# Mutating a nanobody against a bacterial carbohydrate-binding domain

Our target was a bacterial carbohydrate-binding domain-containing protein.

Target sequence: MAFKVRLFPGAPDYETLHVAKLTCFPLETRDYRPYSQVRICFAADALHLQFLSFESKPLPDSRMEAILQFLDAGPPLRLSLQADGASMASAGDGSEPLDGVLVHTFEGEDLQGVYWGGNIIVSSHILGRCASGFSALPGATFRGNFYKTCENSRRPHYGCFFPADFSLSREDPRNFGEFVVIDY

Starting nanobody, numbered sequentially along the chain: QVQLQQSGGGLVQAGGSLRLSCAASGRTSSINVMGWFRQAPGKEREFVGGILWEGGFTTYADSVRGRFTISRDDAKATVYLQMNSLKPEDTAVYYCATGKSLTSNGLRDKPAIWGQGTQVTVSS

This is the structural model for those sequences.
């Protein structure tokens, strides 16, 4: 079943979004499954993504990632945020970070606990360069996944939103699920 | 190259408002993002908010959300910071900045272009 991604004609309202909950940890043997979530939407074709991890004492290289493939067999958009505040936005086979990206990192505590996270906003112009032919209209579909991982030997963990085989690349299309754009 | 010239600022009582301006000159067609940062005495510079030039999408630090608004004038290559409901803890030197991309930890790499700074003082 496709995950629903809202399209807003104007400013987004993150509190009203469907929440992608990262609760699948297929390799976990030490019962470390920090709850993490992603909110994602389009606002006038710009992509908005919020990473949020209720990981109270993260290692600096603990990471959340989104891998989004907008065109069949096309190169993905890659968005990531580490607990130490490092972020990356890139697309295609290029190693260079995308220009025209806003990242706002944060940390805090709410009723669910202590958290870290960030908002990433990618302009529609930049999406057009890495997803030529895709339009974020109601009914449009795309593929991808969200990950919460840490490869640090002190506390390794591998979480995902759609079930994933971590012996494969996180960018392998066999690890992708489906997203659908909605206007409600 | 891009140069940033700031204006506005000053002394205001708590609950008051101020509007800061940051005018870009030079190769303004290369502007992708603009941001506002502030530095209070004895503290590190902190993110206030930012704007993507294309589309005009904004983001704000939690401490100012709902009180501060960033806007732009494309024709003048100018960004504004409208500050409402000011509090004494908003007292700081405010800087505008531009670069290839903006994070709340600063601007991504070379060269980061900063305005000269504008003092804002909020008295109780």
């Amino acid at each position: 079943m496709a995950f629903k991604v809202r399209l807003f004609p104007g400013a987004p309202d993150y509190e009203t979004l469907h929440v992608a909950k990262l609760t699948c940890f297929p390799l976990e043997t030490r019962d470390y499954r920090p709850y993490s979530q992603v909110r994602i939407c389009f606002a006038a074709d710009a992509l908005h993504l919020q990473f949020l991890s209720f990981e109270s004492k993260p290692l600096p290289d603990s990471r959340m990632e989104a891998i989004l493939q907008f065109l069949d067999a096309g190169p993905p958009l890659r968005l990531s945020l580490q607990a130490d505040g490092a972020s990356m936005a890139s697309a295609g086979d290029g190693s260079e970070p995308l220009d025209g990206v806003l990242v706002h990192t944060f940390e805090g505590e709410d009723l669910q606990g202590v958290y870290w996270g960030g908002n990433i906003i990618v302009s529609s112009h930049i999406l057009g360069r890495c997803a030529s032919g895709f339009s974020a209209l109601p009914g449009a579909t795309f593929r991808g996944n969200f990950y919460k991982t840490c490869e640090n030997s002190r506390r390794p963990h591998y979480g995902c939103f759609f079930p994933a085989d971590f012996s494969l690349s996180r960018e392998d299309p066999r690890n992708f699920g489906e997203f659908v754009v909605i206007d409600y | 190259q891009v140069q940033l010239q700031q204006s506005g600022g000053g002394l205001v009582q708590a609950g008051g408002s101020l509007r800061l301006s940051c005018a870009a000159s030079g190769r303004t067609s290369s502007i992708n993002v603009m941001g506002w940062f502030r530095q209070a005495p004895g503290k590190e510079r902190e993110f206030v908010g930012g704007i993507l030039w294309e589309g005009g999408f904004t983001t704000y630090a939690d401490s100012v959300r709902g009180r501060f608004t960033i806007s732009r004038d494309d024709a003048k290559a100018t960004v504004y910071l409208q500050m409402n409901s000011l509090k004494p803890e908003d007292t700081a030197v405010y800087y505008c900045a531009t670069g290839k991309s903006l994070t709340s930890n600063g601007l991504r790499d070379k060269p980061a272009i900063w305005g000269q700074g504008t003092q804002v003082t909020v008295s109780s």

All the structures and binding effects here were inferred by computation, not observed.

## 1. F57Y/L102I/N105A

Judged against the starting nanobody, our first parent, F57Y/L102I/N105A was predicted to bind far more weakly. In CDR2, F57 had rested on target A43, A46, H48 and I121. In CDR3, binder L102 had paired its backbone with target V101 and V103, while N105 only grazed the surface. The mutant could not be placed reliably, so we could not tell which change did the damage.

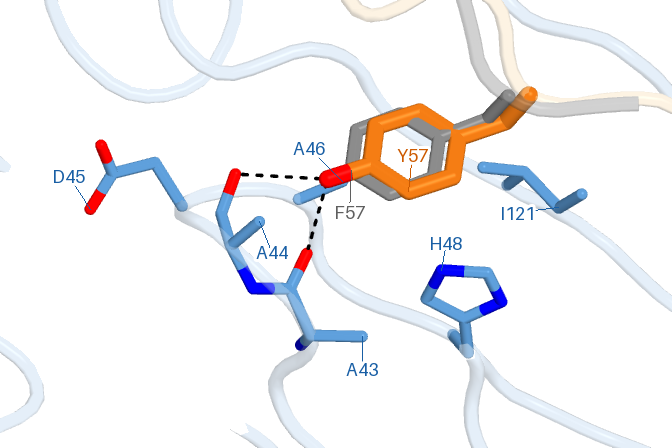
F57Y near target A43, A46, H48 and I121, with the old side chain gray, the new one orange and target residues blue. Dashes in these pictures mark polar contacts in a single prediction; the discussion ignores those that don't recur across predictions.

## 2. L52I/N105H

With L52I/N105H present, predicted binding appeared diminished. Binder L52, in CDR2, had touched target G100, L102, I121 and S123; isoleucine kept only L102 and I121. Binder H105 gained a hydrogen bond to target T105. Perhaps isoleucine, which branches closer to the backbone, gave up more in packing than that bond repaid, but neither mutation was tried alone.

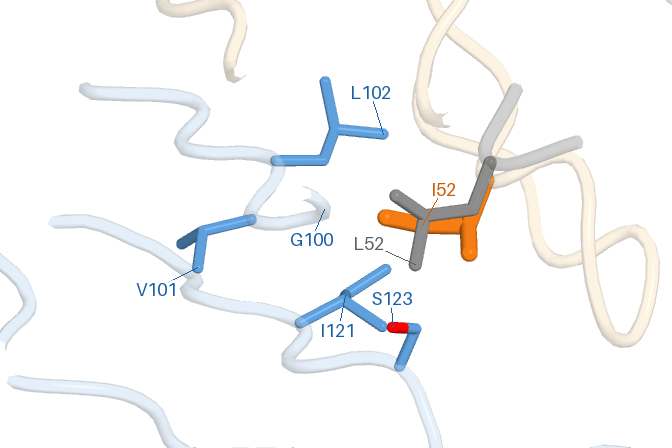
L52I near target G100, L102, I121 and S123.

## 3. T103W/R108W

If tested, T103W/R108W was expected to come out behind the parent. In CDR3, T103 had leaned on target V103, and R108 had brushed target P97 and L98. No dependable complex emerged. Two tryptophans may have been too much bulk for a loop lying against a target strand.

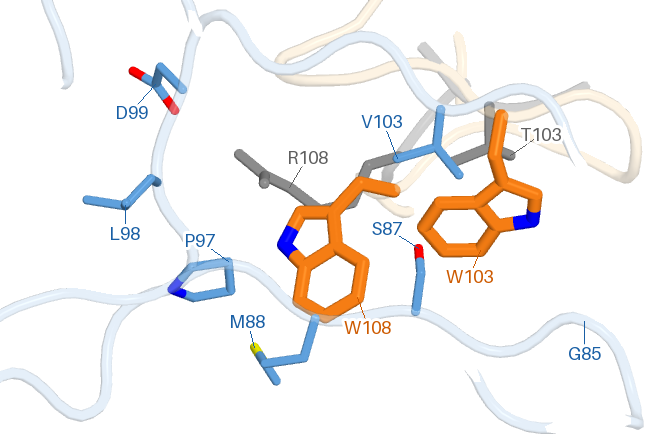
T103W/R108W near target S87, P97, L98 and V103.

## 4. K100L/S101D

Compared with the parent, K100L/S101D gave greatly reduced predicted binding. Binder K100 had lain against target D99, and binder S101 had hydrogen-bonded to the target backbone at L98, G100 and V101. The mutant's placement was uncertain, but removing a positive charge and adding a negative one near an aspartate was a plausible source of trouble.

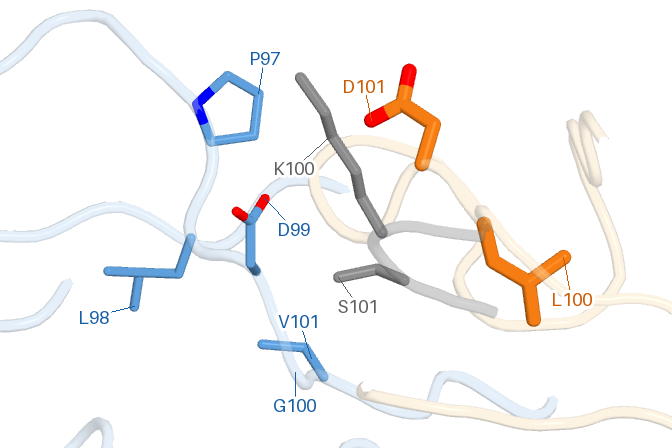
K100L/S101D laid onto the parent's pose, near target L98, D99, G100 and V101.

## 5. I51T

In the presence of I51T, modelled binding looked weaker. This CDR2 isoleucine had hardly reached target L102, and the mutant had no trustworthy pose, so the contacts explained little. The larger hydrophobic side chain may have supported the loop from within.

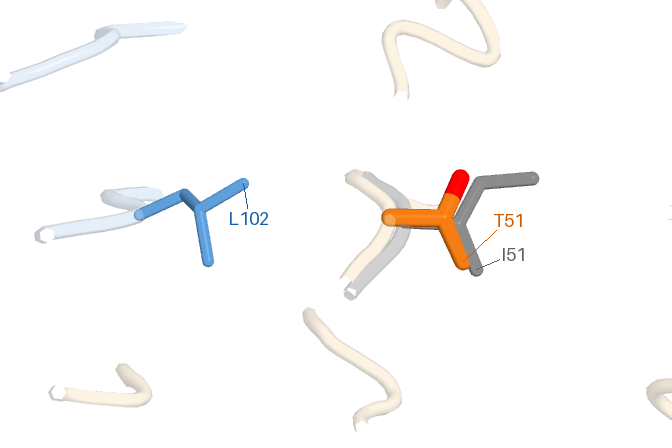
I51T near target L102.

## 6. V33T/L52Y/R108H

Put to the test, V33T/L52Y/R108H would be expected to fall far behind the parent. Binder V33 and R108 had made only glancing contacts, whereas L52 had nestled among target G100, L102, I121 and S123. Tyrosine might have crowded that patch, although with three mutations and no reliable structure, this remained a guess.

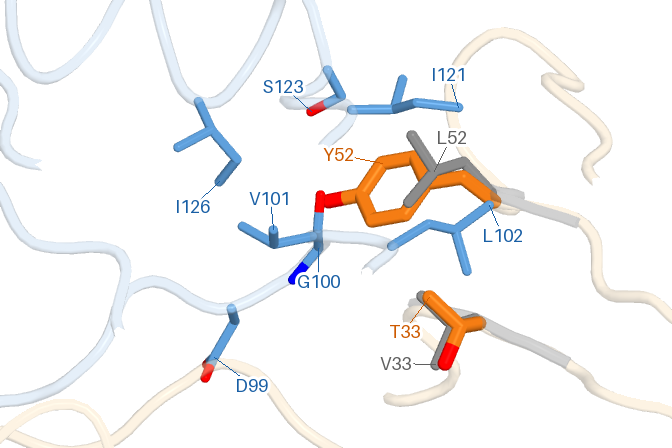
V33T/L52Y laid onto the parent's pose, near target G100, V101, L102, I121 and S123.

## 7. T103S

Judged against the parent, T103S conferred improved predicted binding. Removing one methyl group actually loosened this residue's contact with target V103, while over in CDR2, E54 gained a hydrogen bond to target H125. The smaller side chain may have let the nanobody settle more comfortably. This design became the parent.

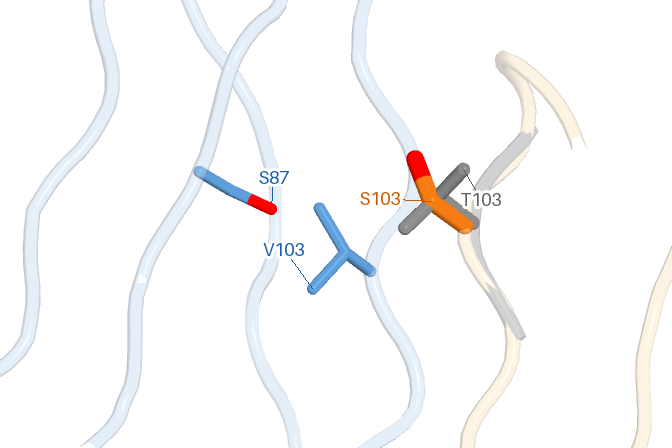
T103S near target S87 and V103.

## 8. N32D/L102F/S104I

With N32D/L102F/S104I, computed binding appeared sharply diminished. In CDR1, N32 had touched target G100. Binder L102 had packed against the target's own L102, and binder S104 had hydrogen-bonded to target T105. No convincing pose remained. An acid near target D99, a bulky ring against the strand and a lost hydroxyl were all possible causes.

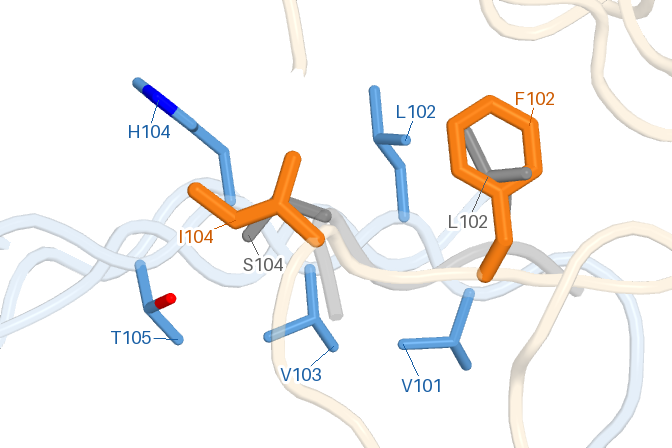
L102F/S104I along target V101 to T105.

## 9. K100R

If tested, K100R was expected to finish level with the parent. Arginine kept lysine's packing on target D99 and its backbone bond to target G100, and added a salt bridge to D99. Meanwhile, binder E54 lost a hydrogen bond to target H125, and binder F57 left target A43 and A46. The gain and losses may have cancelled, and lysine stayed.

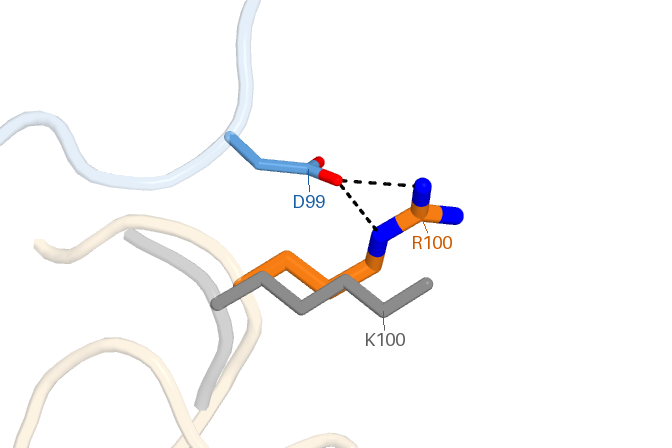
K100R beside target D99.

## 10. M34F/E54D/S101R

Relative to the parent, M34F/E54D/S101R was predicted to improve binding. Binder S101 had bonded to the backbone of target L98, G100 and V101. The longer arginine reached target S87 instead, hydrogen-bonding to its side chain and backbone while still touching V101. Shortening binder E54 to aspartate moved its hydrogen bonding from target S124 and H125 to S123. Binder position 34 had no lasting target contact before or after.

Elsewhere, binder F57 and R108 picked up target L102 and A86, respectively, though some CDR2 packing was lost. Reaching the strand around target S87 may have helped, but no single mutation could take the credit. All three were carried forward.

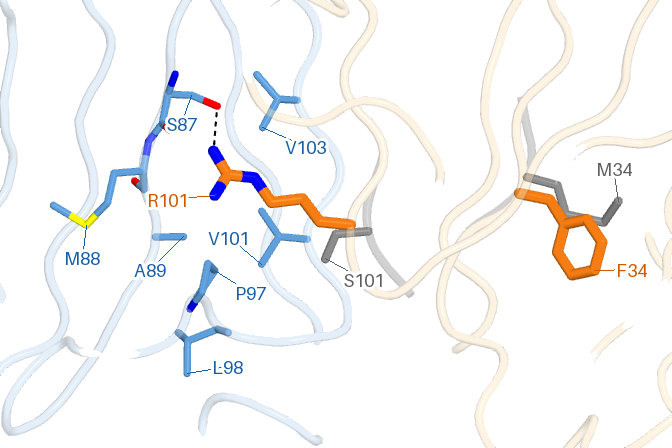
M34F/S101R, with target S87, M88, A89, V101 and V103.

## 11. L52F/L102Y/R108Y

In the presence of L52F/L102Y/R108Y, predicted binding looked much weaker. Binder L52 had rested on target G100 and S123, binder L102 on target L102, and binder R108 on target A86. With aromatic rings at all three positions, the nanobody found no well-defined placement. As in designs 6 and 8, crowding at 52 or 102 was a reasonable suspicion.

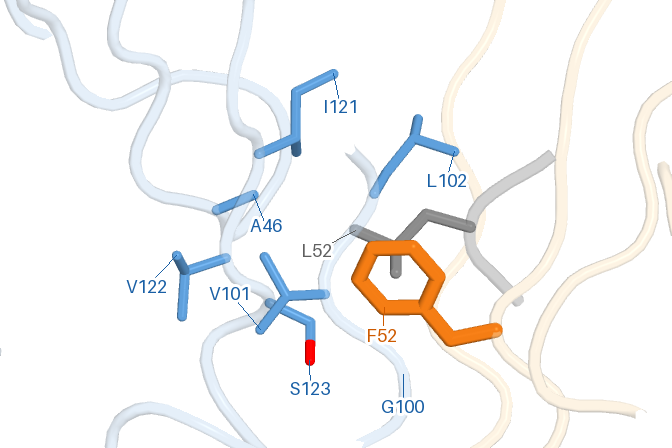
L52F near target G100, L102, I121 and S123.

## 12. N32K/L102I

In a test, N32K/L102I would be expected to come out ahead of the parent. Binder K32 kept the contact with target G100 and extended to D99, bringing a positive charge toward that acid. Binder I102 preserved leucine's backbone bonds to target V101 and V103 and its packing on target L102. Nearby, binder L52 traded target S123 for the more hydrophobic L102 and I121.

Both mutations entered the parent, their separate contributions unknown. Recall that L102I was also in design 1: that loss may have come from its companions or from the different background.

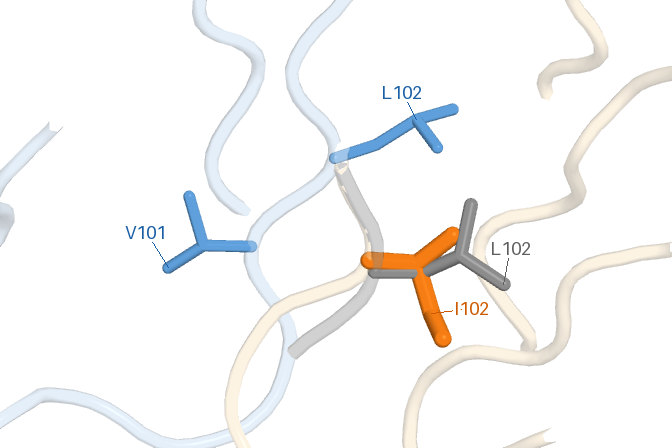
L102I beside target V101 and L102.

## 13. S104N/R108H

Set against the parent, S104N/R108H conferred essentially no change in predicted binding. Binder N104 kept serine's hydrogen bonds to target V103 and T105 and added packing on T105. Binder R108 had spanned target D84, G85 and A86, with a salt bridge to D84; histidine touched only A86. Either that bridge mattered little or the asparagine compensated. The parent was kept.

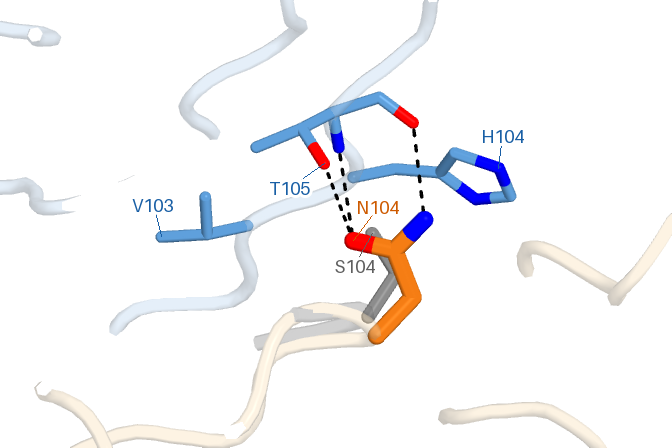
S104N near target V103, H104 and T105.

## 14. R101I/S104N

With R101I/S104N in place, modelled binding appeared about the same. Binder I101 still touched target V101 but lost arginine's bonds to target S87 and its packing on V103. Binder N104 again reproduced serine's contacts. So the arginine's bonds looked dispensable here, a reason for caution in crediting them for design 10. Neither mutation was retained.

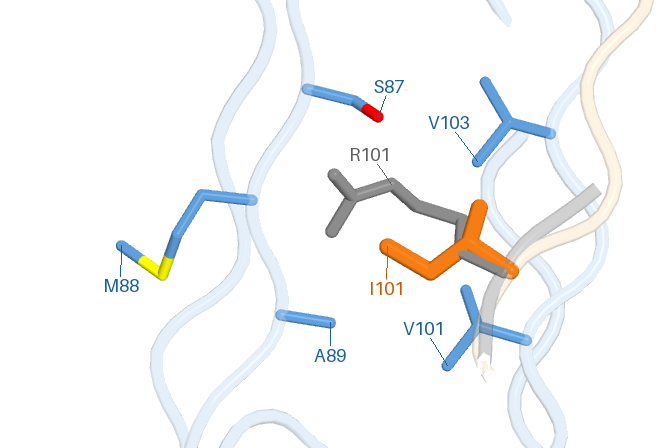
R101I near target S87, V101 and V103.

## 15. F57Y/I102T/N105H

If tested, F57Y/I102T/N105H was expected to trail the parent by a wide margin. In the parent, F57 had packed against target P12, H48, L102 and I121, I102 had paired with the target strand, and N105 had touched target G85.

The mutant was modelled in a different pose. Its Y57 lay on target K21, T23 and Y35, its T102 bonded to target R39, and its H105 bonded to target Q50 and Y115. Making two hydrophobic contacts more polar may have undermined the original site, and the new hydrogen bonds were no sign of a better design.

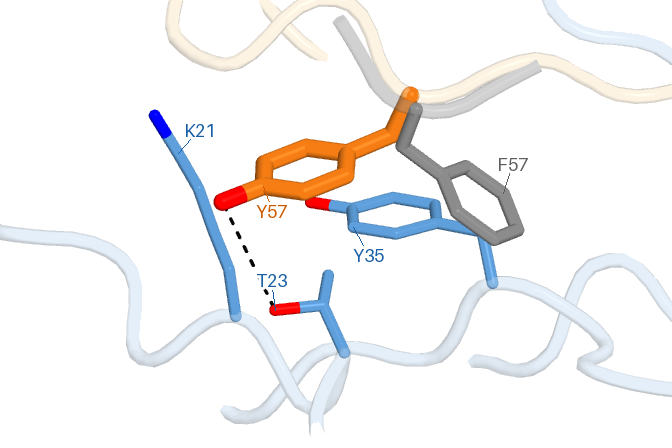
F57Y with the parent laid onto the mutant's pose, near target K21, T23 and Y35.

## 16. K32N/S103V/S104G

Judged against the parent, K32N/S103V/S104G was predicted to weaken binding severely. Binder K32 had contacted target D99 and G100, S103 had touched target V103, and S104 had engaged target V103 through T105. The mutant could not be positioned with confidence. It lost a positive charge, regained a branched side chain at 103, and swapped a hydrogen-bonding serine for flexible glycine; any of these might have contributed.

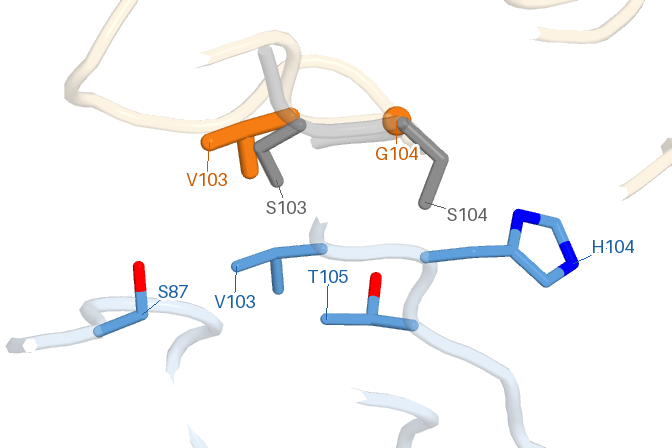
S103V/S104G near target S87, V103, H104 and T105.

## What the predictions favored

The best overall was design 12, which carried N32K/M34F/E54D/S101R/L102I/T103S. It had a confidently modelled interface and was predicted to bind far better than the start.

Final sequence: QVQLQQSGGGLVQAGGSLRLSCAASGRTSSIKVFGWFRQAPGKEREFVGGILWDGGFTTYADSVRGRFTISRDDAKATVYLQMNSLKPEDTAVYYCATGKRISSNGLRDKPAIWGQGTQVTVSS

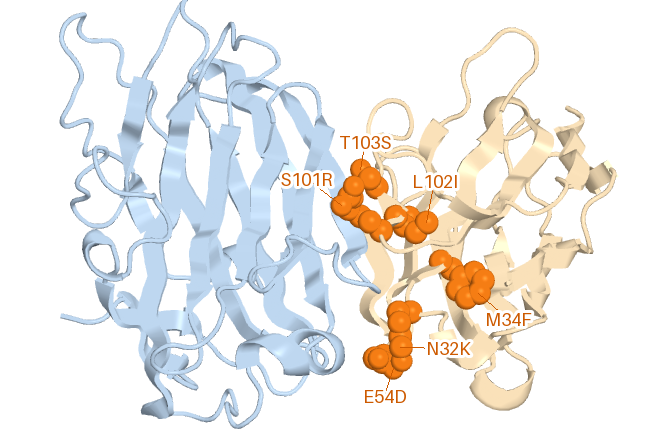
The whole final complex, with the target pale blue, the binder pale orange and side chains that differ from the start as orange spheres.

So what did this target want? The predictions favored a CDR3 whose backbone, at binder positions 100, 102 and 104, paired with target G100, V101 and V103. Along that stretch, they favored isoleucine or leucine at binder 102, a small serine at 103, and serine or asparagine at 104 to bond with target T105. T103S was the only improvement traced to one mutation.

Beside that pairing, binder L52 and F57 covered the hydrophobic patch at target L102 and I121, while binder T59 and D54 supplied hydrogen bonds to target H104 and H125, respectively. Positive side chains at binder 32 and 100 suited target D99. Binder 101 and 108 seemed more forgiving, accepting isoleucine and histidine, respectively, alongside S104N.

The predictions disfavored threonine at binder 51. They also went against designs with isoleucine at 52, aromatic rings at 52, 102 or 103, added hydroxyls at 57 or 102, acids at 32 or 101, or no hydrogen-bonding side chain at 104. Those changes all came in combinations, so each is something to avoid provisionally.